# Designing a minibinder against a Mov34/MPN/PAD-1 family protein

The target was a Mov34/MPN/PAD-1 family protein from Nitrosocosmicus.

Target sequence: MGNGISILVSRGQISILDEFVRDNQPLEACAILLGKRESNAFVIKEIVPAQNRDSSIVRFTIDDDMLFEIYKLADKKNLSVVGIFHSHPSEPYPSSTDKSYMKVNPVPWIIKSTTTDEMRCFISSDQVNDNESQIEEIEIKIRD

Starting binder sequence: MSITAEEFMEIVEEIFESTDSEAERFRLVKELVRKYDDPDVVEAAIQALRSEGKDEPDNILAFALGLF

Predicted structure:
């Protein structure tokens, strides 16, 4: 039941992500989302586009210096990483690789399909009674 | 160079306690990952992340391990 947590984005932020996806095609786009955690929401404040060093539609690598600069920005603005954004040429759903990474990276993942133009958000849930993480969809709420 | 998963994670925790800066945490954790560039250590760190619940900022270690 996904009634507890959501991710909050503005129309301006969605436009930034849409433009980034278009500018990166046919390559997979990836962005790091900085913001704040509230009691029942992840609130996005900054979108930091990441450059894919592999020039590949199926693999993504972010340079260490870029990650360091992202964390410096987070420190400067008193923000945290609250999400990861990916685009996919197929369904707006995590790949098997994404799922394995989500299980150890407990922030929301926003996935946009470049085919259907749909955007969905997922997290790894550890509320399963058998101690196994599950991938759960959460609501994307538009807030200006 | 050889380290157990428990020793590796202990150093990660010491790094987090040494500073409130996320950038400094990332830099130090990345240096640690590079120092112990051993598949067995990397796998043990991944298993530690999966078994721990959510009591530390896991995104820094995950990003240092390339899991994004």
């Amino acid at each position: 039941m996904g009634n507890g947590i959501s991710i909050l984005v503005s129309r301006g932020q969605i436009s930034i992500l849409d433009e980034f996806v278009r500018d990166n095609q046919p390559l997979e786009a990836c962005a790091i989302l900085l913001g704040k955690r509230e009691s029942n929401a992840f609130v996005i404040k900054e979108i930091v586009p990441a450059q894919n060093r592999d020039s590949s539609i199926v693999r993504f690598t972010i340079d260490d210096d870029m990650l360091f600069e992202i964390y410096k920005l987070a420190d400067k603005k008193n923000l945290s990483v609250v999400g990861i954004f990916h685009s996919h040429p197929s369904e707006p759903y995590p790949s098997s690789t994404d799922k394995s990474y989500m299980k150890v990276n407990p922030v929301p993942w926003i996935i946009k399909s470049t085919t259907t133009d749909e955007m969905r958000c997922f997290i790894s849930s550890d509320q399963v009674n058998d101690n196994e993480s599950q991938i759960e969809e959460i609501e994307i709420k538009i807030r200006d | 160079m050889s380290i157990t998963a428990e020793e590796f994670m202990e150093i990660v925790e010491e790094i987090f306690e040494s500073t409130d800066s996320e950038a400094e945490r990332f830099r130090l954790v990345k240096e640690l990952v590079r120092k112990y560039d051993d598949p067995d250590v990397v796998e043990a760190a991944i298993q530690a992340l999966r078994s721990e619940g959510k009591d530390e900022p896991d995104n820094i270690l995950a990003f240092a391990l390339g899991l994004f």

All structures and binding effects described here were predicted by computation, not measured.

## F63R+G66N

With F63R+G66N, the binder was expected to bind less tightly than the starting design, which remained the incumbent. Binder F63, in helix 4, had rested against a hydrophobic patch formed by target I32, L67, Y71, V81 and I84. Arginine hydrogen-bonded to target Y71 and N105 but packed only against V81. Binder N66 added contacts with target T61 and I62, which apparently could not offset placing a charge on a nonpolar surface.

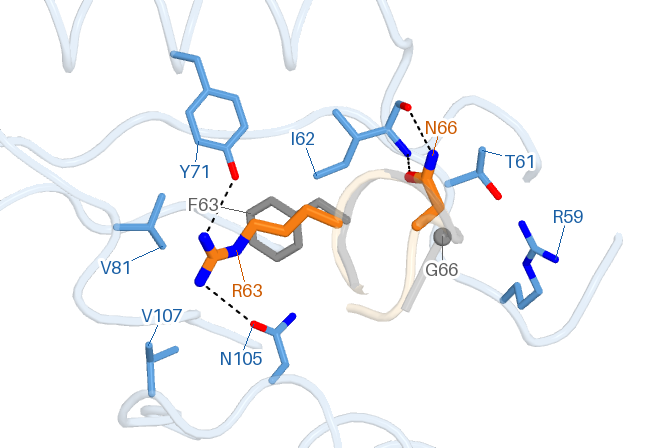
F63R+G66N near target T61, I62, Y71, V81 and N105, with old side chains gray, new ones orange and target residues blue. The close-ups each come from a single predicted structure, whose polar contacts are dashed; only those that persist from model to model count as bonds in the text.

## E22Q+L67K

E22Q+L67K was expected to improve binding, and this candidate became the incumbent. In helix 2, binder E22 had held a negative charge close to target D75. Neutral glutamine kept the existing contacts and added hydrogen bonds to D75 and the backbone of target L79. In the binder's terminal loop, K67 lay against target Y101 and V104 as leucine had, though without the backbone hydrogen bond to N105. Relief of repulsion was a plausible cause, but neither mutation was tested alone.

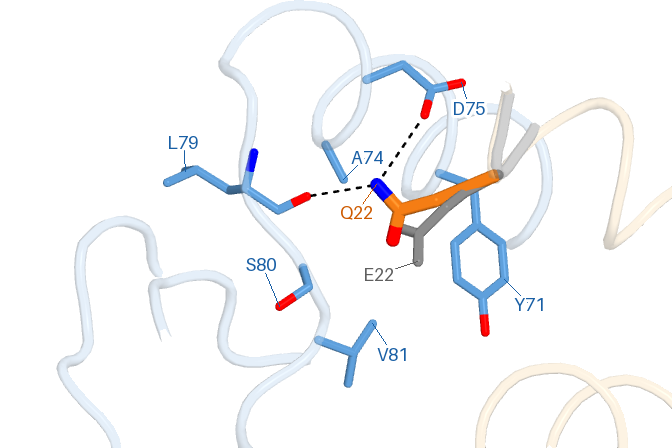
E22Q beside target Y71, D75 and L79.

## I60M

Under I60M, the interface was predicted to become stronger, and the mutation was carried forward. Both side chains at this helix 4 position touched target Y71. Nearby, binder N59 exchanged its contacts with target Y71 and V81 for a hydrogen bond to N105, while binder E43 met target V104 and binder R50 left it. Flexible, unbranched methionine may have let the helix settle more favorably.

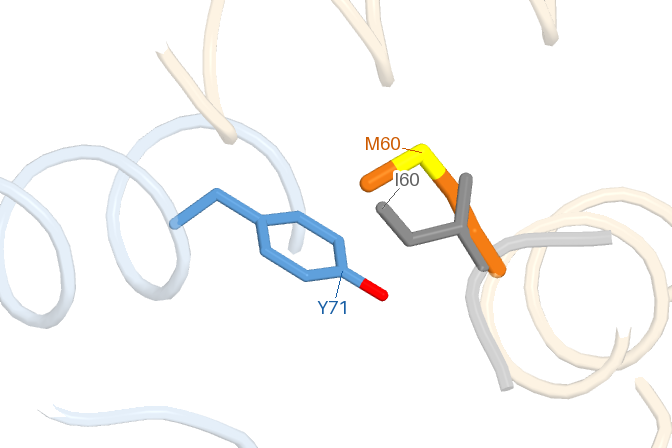
I60M beside target Y71.

## S21N+F63W

With S21N+F63W, the binder was expected to bind far less tightly, and the incumbent stood. Asparagine preserved the hydrogen bond from binder loop position 21 to target D75. Tryptophan covered much of the hydrophobic patch but no longer reached target I84, and binder R27 parted from target F68. The larger ring may have been too bulky to seat fully.

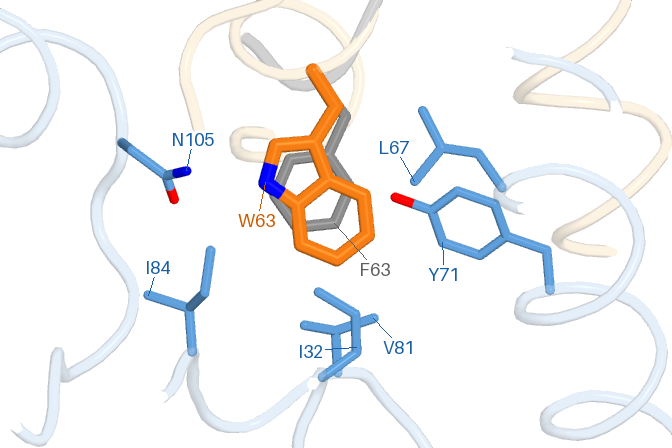
F63W among target I32, L67, Y71, V81 and I84.

## A62R+K67R

A62R+K67R was expected to weaken binding and was set aside. Binder R62, in helix 4, kept alanine's contacts with target V104 and N105 and added a hydrogen bond to the V104 backbone. Binder R67 retained target Y101 but lost V104 and the backbone hydrogen bond to N105, which K67 had by then regained. Binder E43 and I46 also left target V104, suggesting that the arginines crowded this region.

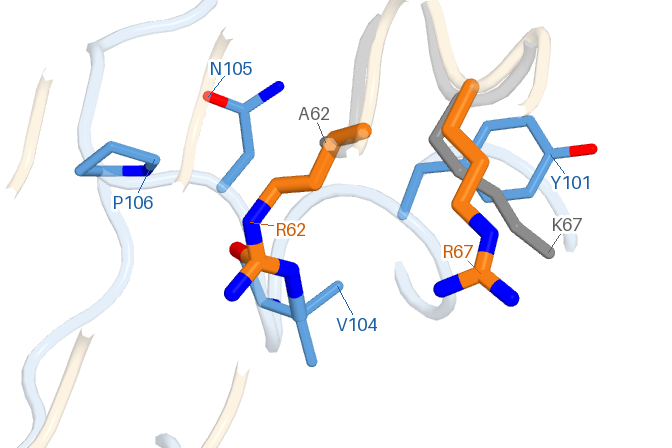
A62R+K67R near target Y101, V104, N105 and P106.

## A62L

Under A62L, the predicted interface became much weaker, so alanine stayed. Leucine touched target P106 instead of V104 and N105. Binder D58 lost its own contact with P106, and binder N59 lost its hydrogen bond to target N105. Because this mutation came alone, it gave direct reason to think that binder position 62 had little spare room.

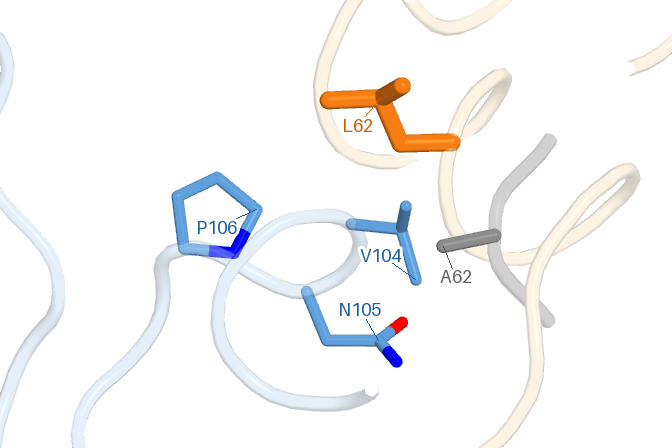
A62L beside target V104, N105 and P106.

## N59D+K67L

With N59D+K67L, much looser binding was expected, and the candidate was dropped. Binder N59 had hydrogen-bonded to target N105 and touched V107, whereas aspartate found no lasting partner. Although similar in shape to asparagine, aspartate is charged and its side chain cannot donate a hydrogen bond. Binder L67 reproduced the lysine's contacts, making position 59 the likelier, though unproven, source of the loss.

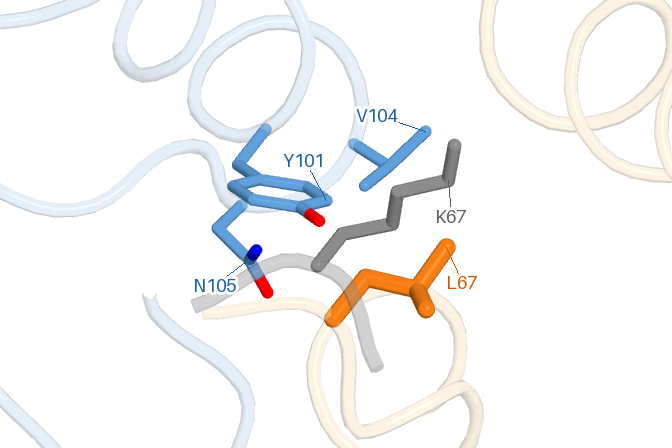
K67L beside target Y101, V104 and N105.

## R50E+F68Y

R50E+F68Y was predicted to weaken binding and was not kept. In helix 3, binder R50 had hydrogen-bonded to the backbone of target K103. Glutamate gave up that bond and brought a negative charge near target D126. At the binder's C terminus, Y68 kept phenylalanine's packing against target F60, T61 and I62 and added hydrogen bonds with I62 and H86. The charge reversal probably outweighed those additions.

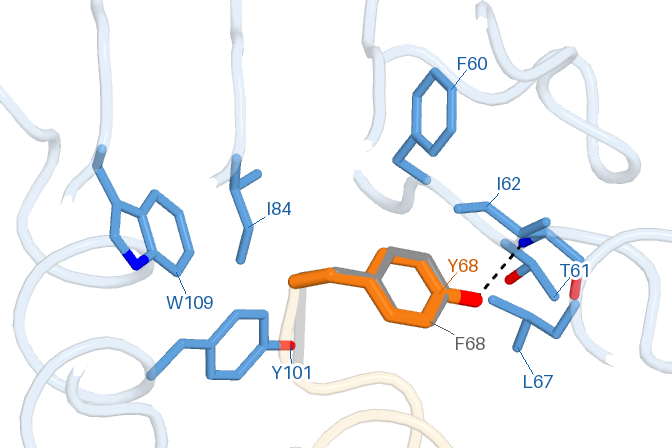
F68Y among target F60, T61, I62 and Y101.

## Q47W+A62V

Under Q47W+A62V, the interface was expected to become weaker, leaving the incumbent in place. In helix 3, binder Q47 had hydrogen-bonded to the backbone of target K103, while tryptophan leaned on V104 instead. Valine kept alanine's partners, yet binder E43 and I46 lost target V104, and binder N59 lost its bond to target N105. Added bulk at either position may have displaced these neighbors.

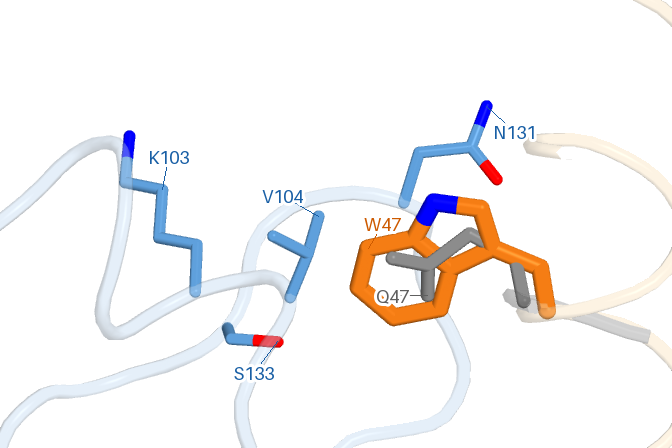
Q47W near target K103, V104, N131 and S133.

## D55E+F68V

With D55E+F68V, the binder was expected to bind about as tightly as the incumbent, which was retained. Binder D55, in helix 4, had lacked a stable partner, and the longer glutamate formed a salt bridge with target R37. Binder V68 kept target I62 but gave up F60 and T61. The gain and loss may have cancelled, or both may have mattered little.

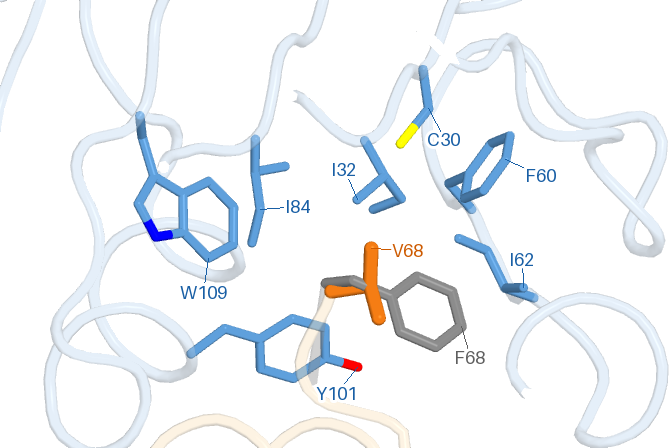
F68V among target I32, F60, I62 and I84.

## D20H+R50K

D20H+R50K was expected to leave binding essentially as it was, and neither mutation was adopted. Binder loop residue 20 only grazed target D75, whether aspartate or histidine. Binder K50 preserved both arginine's positive charge and its hydrogen bond to the backbone of target K103, which probably explained why the exchange was tolerated.

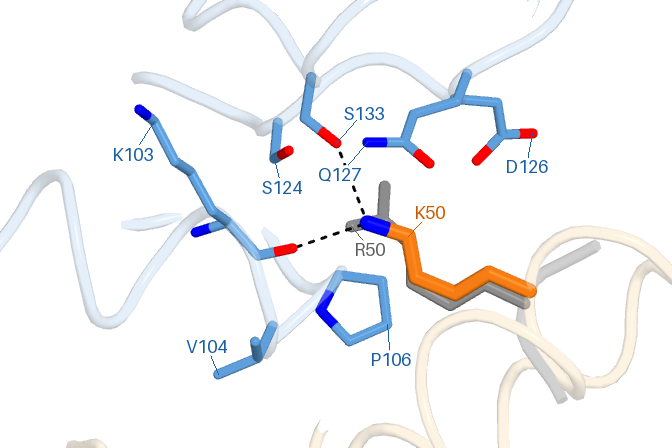
R50K near target K103, V104, D126 and S133.

## N59S+K67Q

Under N59S+K67Q, the modelled interface became far weaker, and the candidate was discarded. Neither new residue held on to the target. Binder position 59 lost target N105 and V107, and position 67 lost target Y101, V104 and N105. Both replacements were polar but shorter, so insufficient reach was a possible explanation, although their shares of the loss could not be separated.

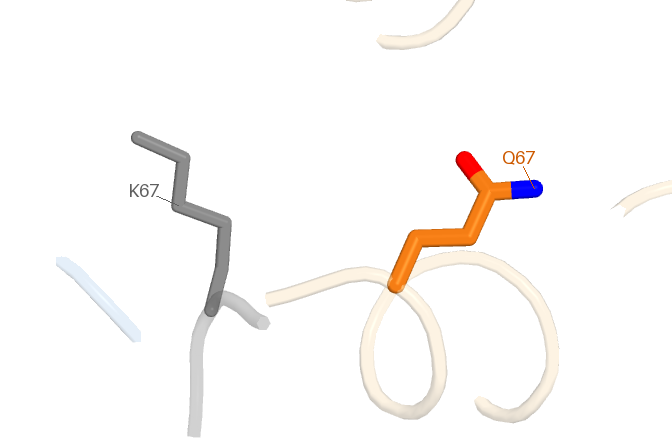
K67Q with the old binder superimposed on the new pose, and no target residue within drawing range.

## S21F+F63W

With S21F+F63W, the binder was predicted to bind less tightly, and the incumbent remained. Phenylalanine at binder position 21 touched target D75 but could not supply serine's hydrogen bond. Binder W63 again missed target I84, and binder R27 again lost target F68. The same changes alongside a different companion mutation strengthened the inference that tryptophan fitted poorly.

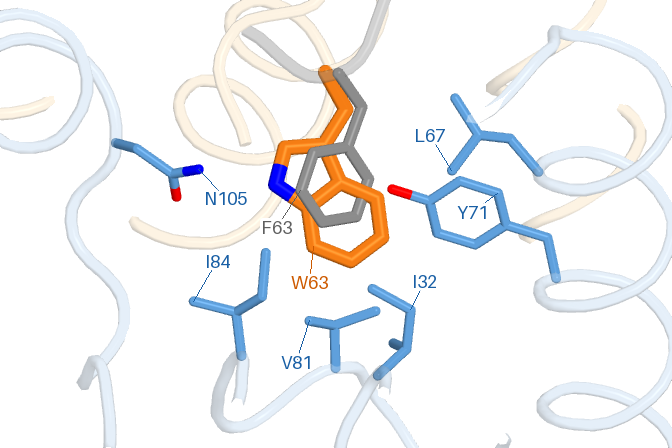
F63W near target I32, L67, Y71, V81 and I84.

## F26Y+A62T

F26Y+A62T was expected to weaken binding and was passed over. In helix 2, binder F26 had nestled against target L67, F68 and Y71, and tyrosine lost the contact with target F68. Binder T62 kept target N105 but lost V104, as did binder K67 and E43. Each mutation put a hydroxyl group into a close, largely nonpolar contact, and either could have disturbed it.

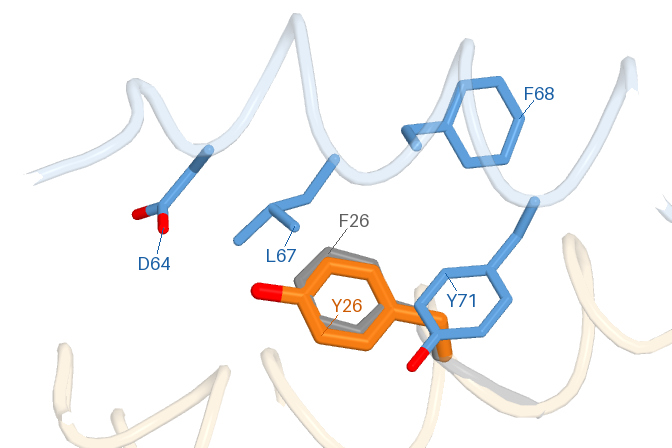
F26Y beside target D64, L67, F68 and Y71.

## K30Y

Under K30Y, the interface was predicted to become weaker, so lysine stayed. Binder K30, in helix 2, had formed a salt bridge with target D64. Tyrosine hydrogen-bonded to D64 and also reached target F68. Since no other mutation was involved, the result suggested that a complementary charge was worth more here than a neutral hydrogen bond with extra aromatic packing.

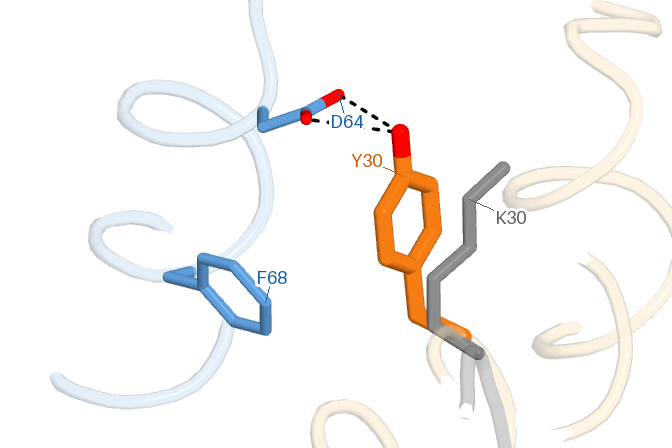
K30Y beside target D64 and F68.

## M60V+K67L

With M60V+K67L, the binder was expected to bind less tightly, and neither mutation was kept. Binder V60 still touched target Y71, but binder N59 switched its hydrogen bond from target N105 back to Y71. That echoed the arrangement with isoleucine, which is also β-branched and less suited to a helix than methionine. Binder L67 kept target V104 but lost Y101 and N105, so both mutations may have contributed.

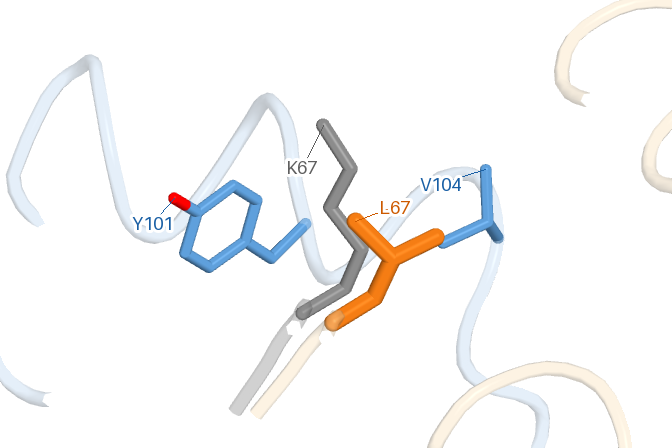
K67L beside target Y101 and V104.

## D58L+F63M

D58L+F63M was expected to improve binding, and this candidate became the incumbent. In helix 4, binder L58 took over aspartate's contact with target P106, plausibly a better match for the nonpolar proline ring. Binder M63 kept target I32 and I84 while relinquishing L67, Y71 and V81. Binder F68 shifted from target F60 to target L67, and binder D55 and N59 gained target P106. The benefit could have come from either mutation or from this wider repacking.

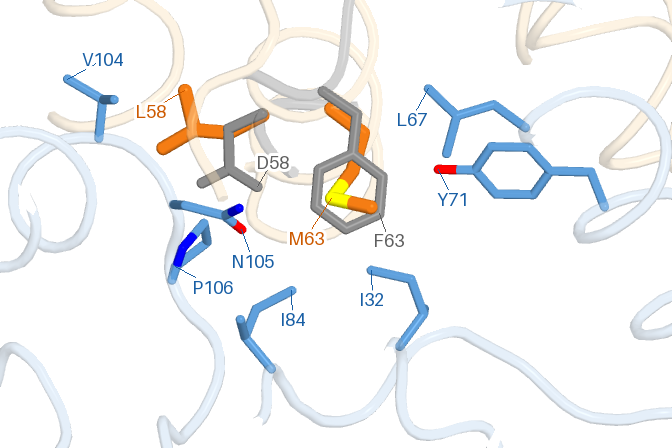
D58L+F63M among target I32, L67, Y71, I84 and P106.

## I46M+R50K

Under I46M+R50K, the predicted interface became neither appreciably stronger nor weaker, and the incumbent was retained. In helix 3, binder M46 touched target V104 as isoleucine had. Binder K50 kept the bond to the backbone of target K103 and added one to S133, while target V104 traded binder A62 for binder L58. The contacts did not explain why the extra hydrogen bond brought no gain.

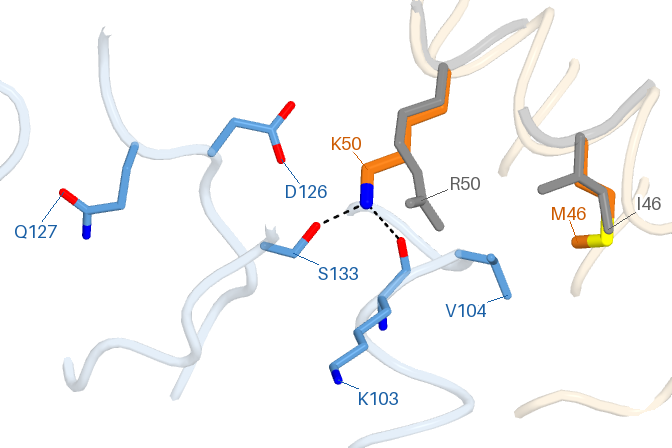
I46M+R50K near target K103, V104, D126 and S133.

## The final design

The best design carried E22Q+D58L+I60M+F63M+L67K. It was predicted to bind far better than the starting design, and its interface was modelled with confidence.

Final binder sequence: MSITAEEFMEIVEEIFESTDSQAERFRLVKELVRKYDDPDVVEAAIQALRSEGKDEPLNMLAMALGKF

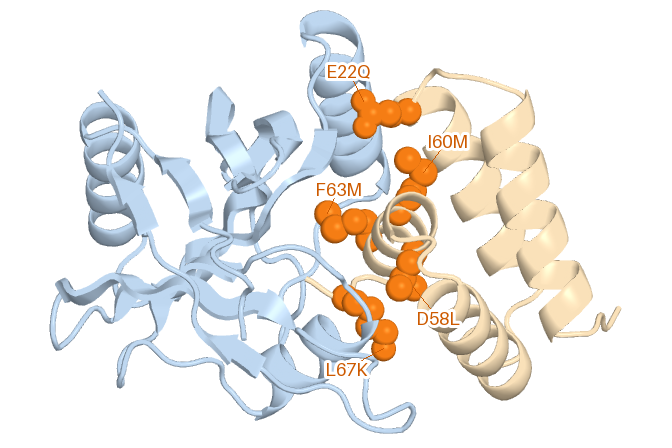
The final complex, with the target pale blue, the binder pale orange and side chains that differ from the start as orange spheres.

## What the predictions favored

Along binder helix 2, the predictions favored nonpolar packing flanked by partners for the target's acidic residues. Binder A23 and F26 lay against target F68 and Y71. On one side, a neutral hydrogen-bond donor at binder position 22 appeared to suit target D75 better than an acid. On the other, target D64 formed salt bridges with binder K30 and R34, and a positive charge at position 30 was preferred to tyrosine.

Along binder helix 4, fit appeared to count for more than size. Methionine at position 60, against target Y71, was the only predicted gain traced to a single mutation. Leucine at 58, against target P106, and methionine at 63, against target I32 and I84, were favored as a pair. Position 62 did best as alanine, since every candidate that enlarged it was predicted to bind more weakly.

Around target Y101 to N105, the favored binders kept asparagine at 59, lysine at 67, and arginine or lysine at 50, although that evidence came from paired mutations. The predictions argued most directly against bulk at binder position 62 and loss of charge at 30. With less certainty, they also argued against arginine or tryptophan at 63, β-branching at 60, and acidic side chains at 22, 50 or 59.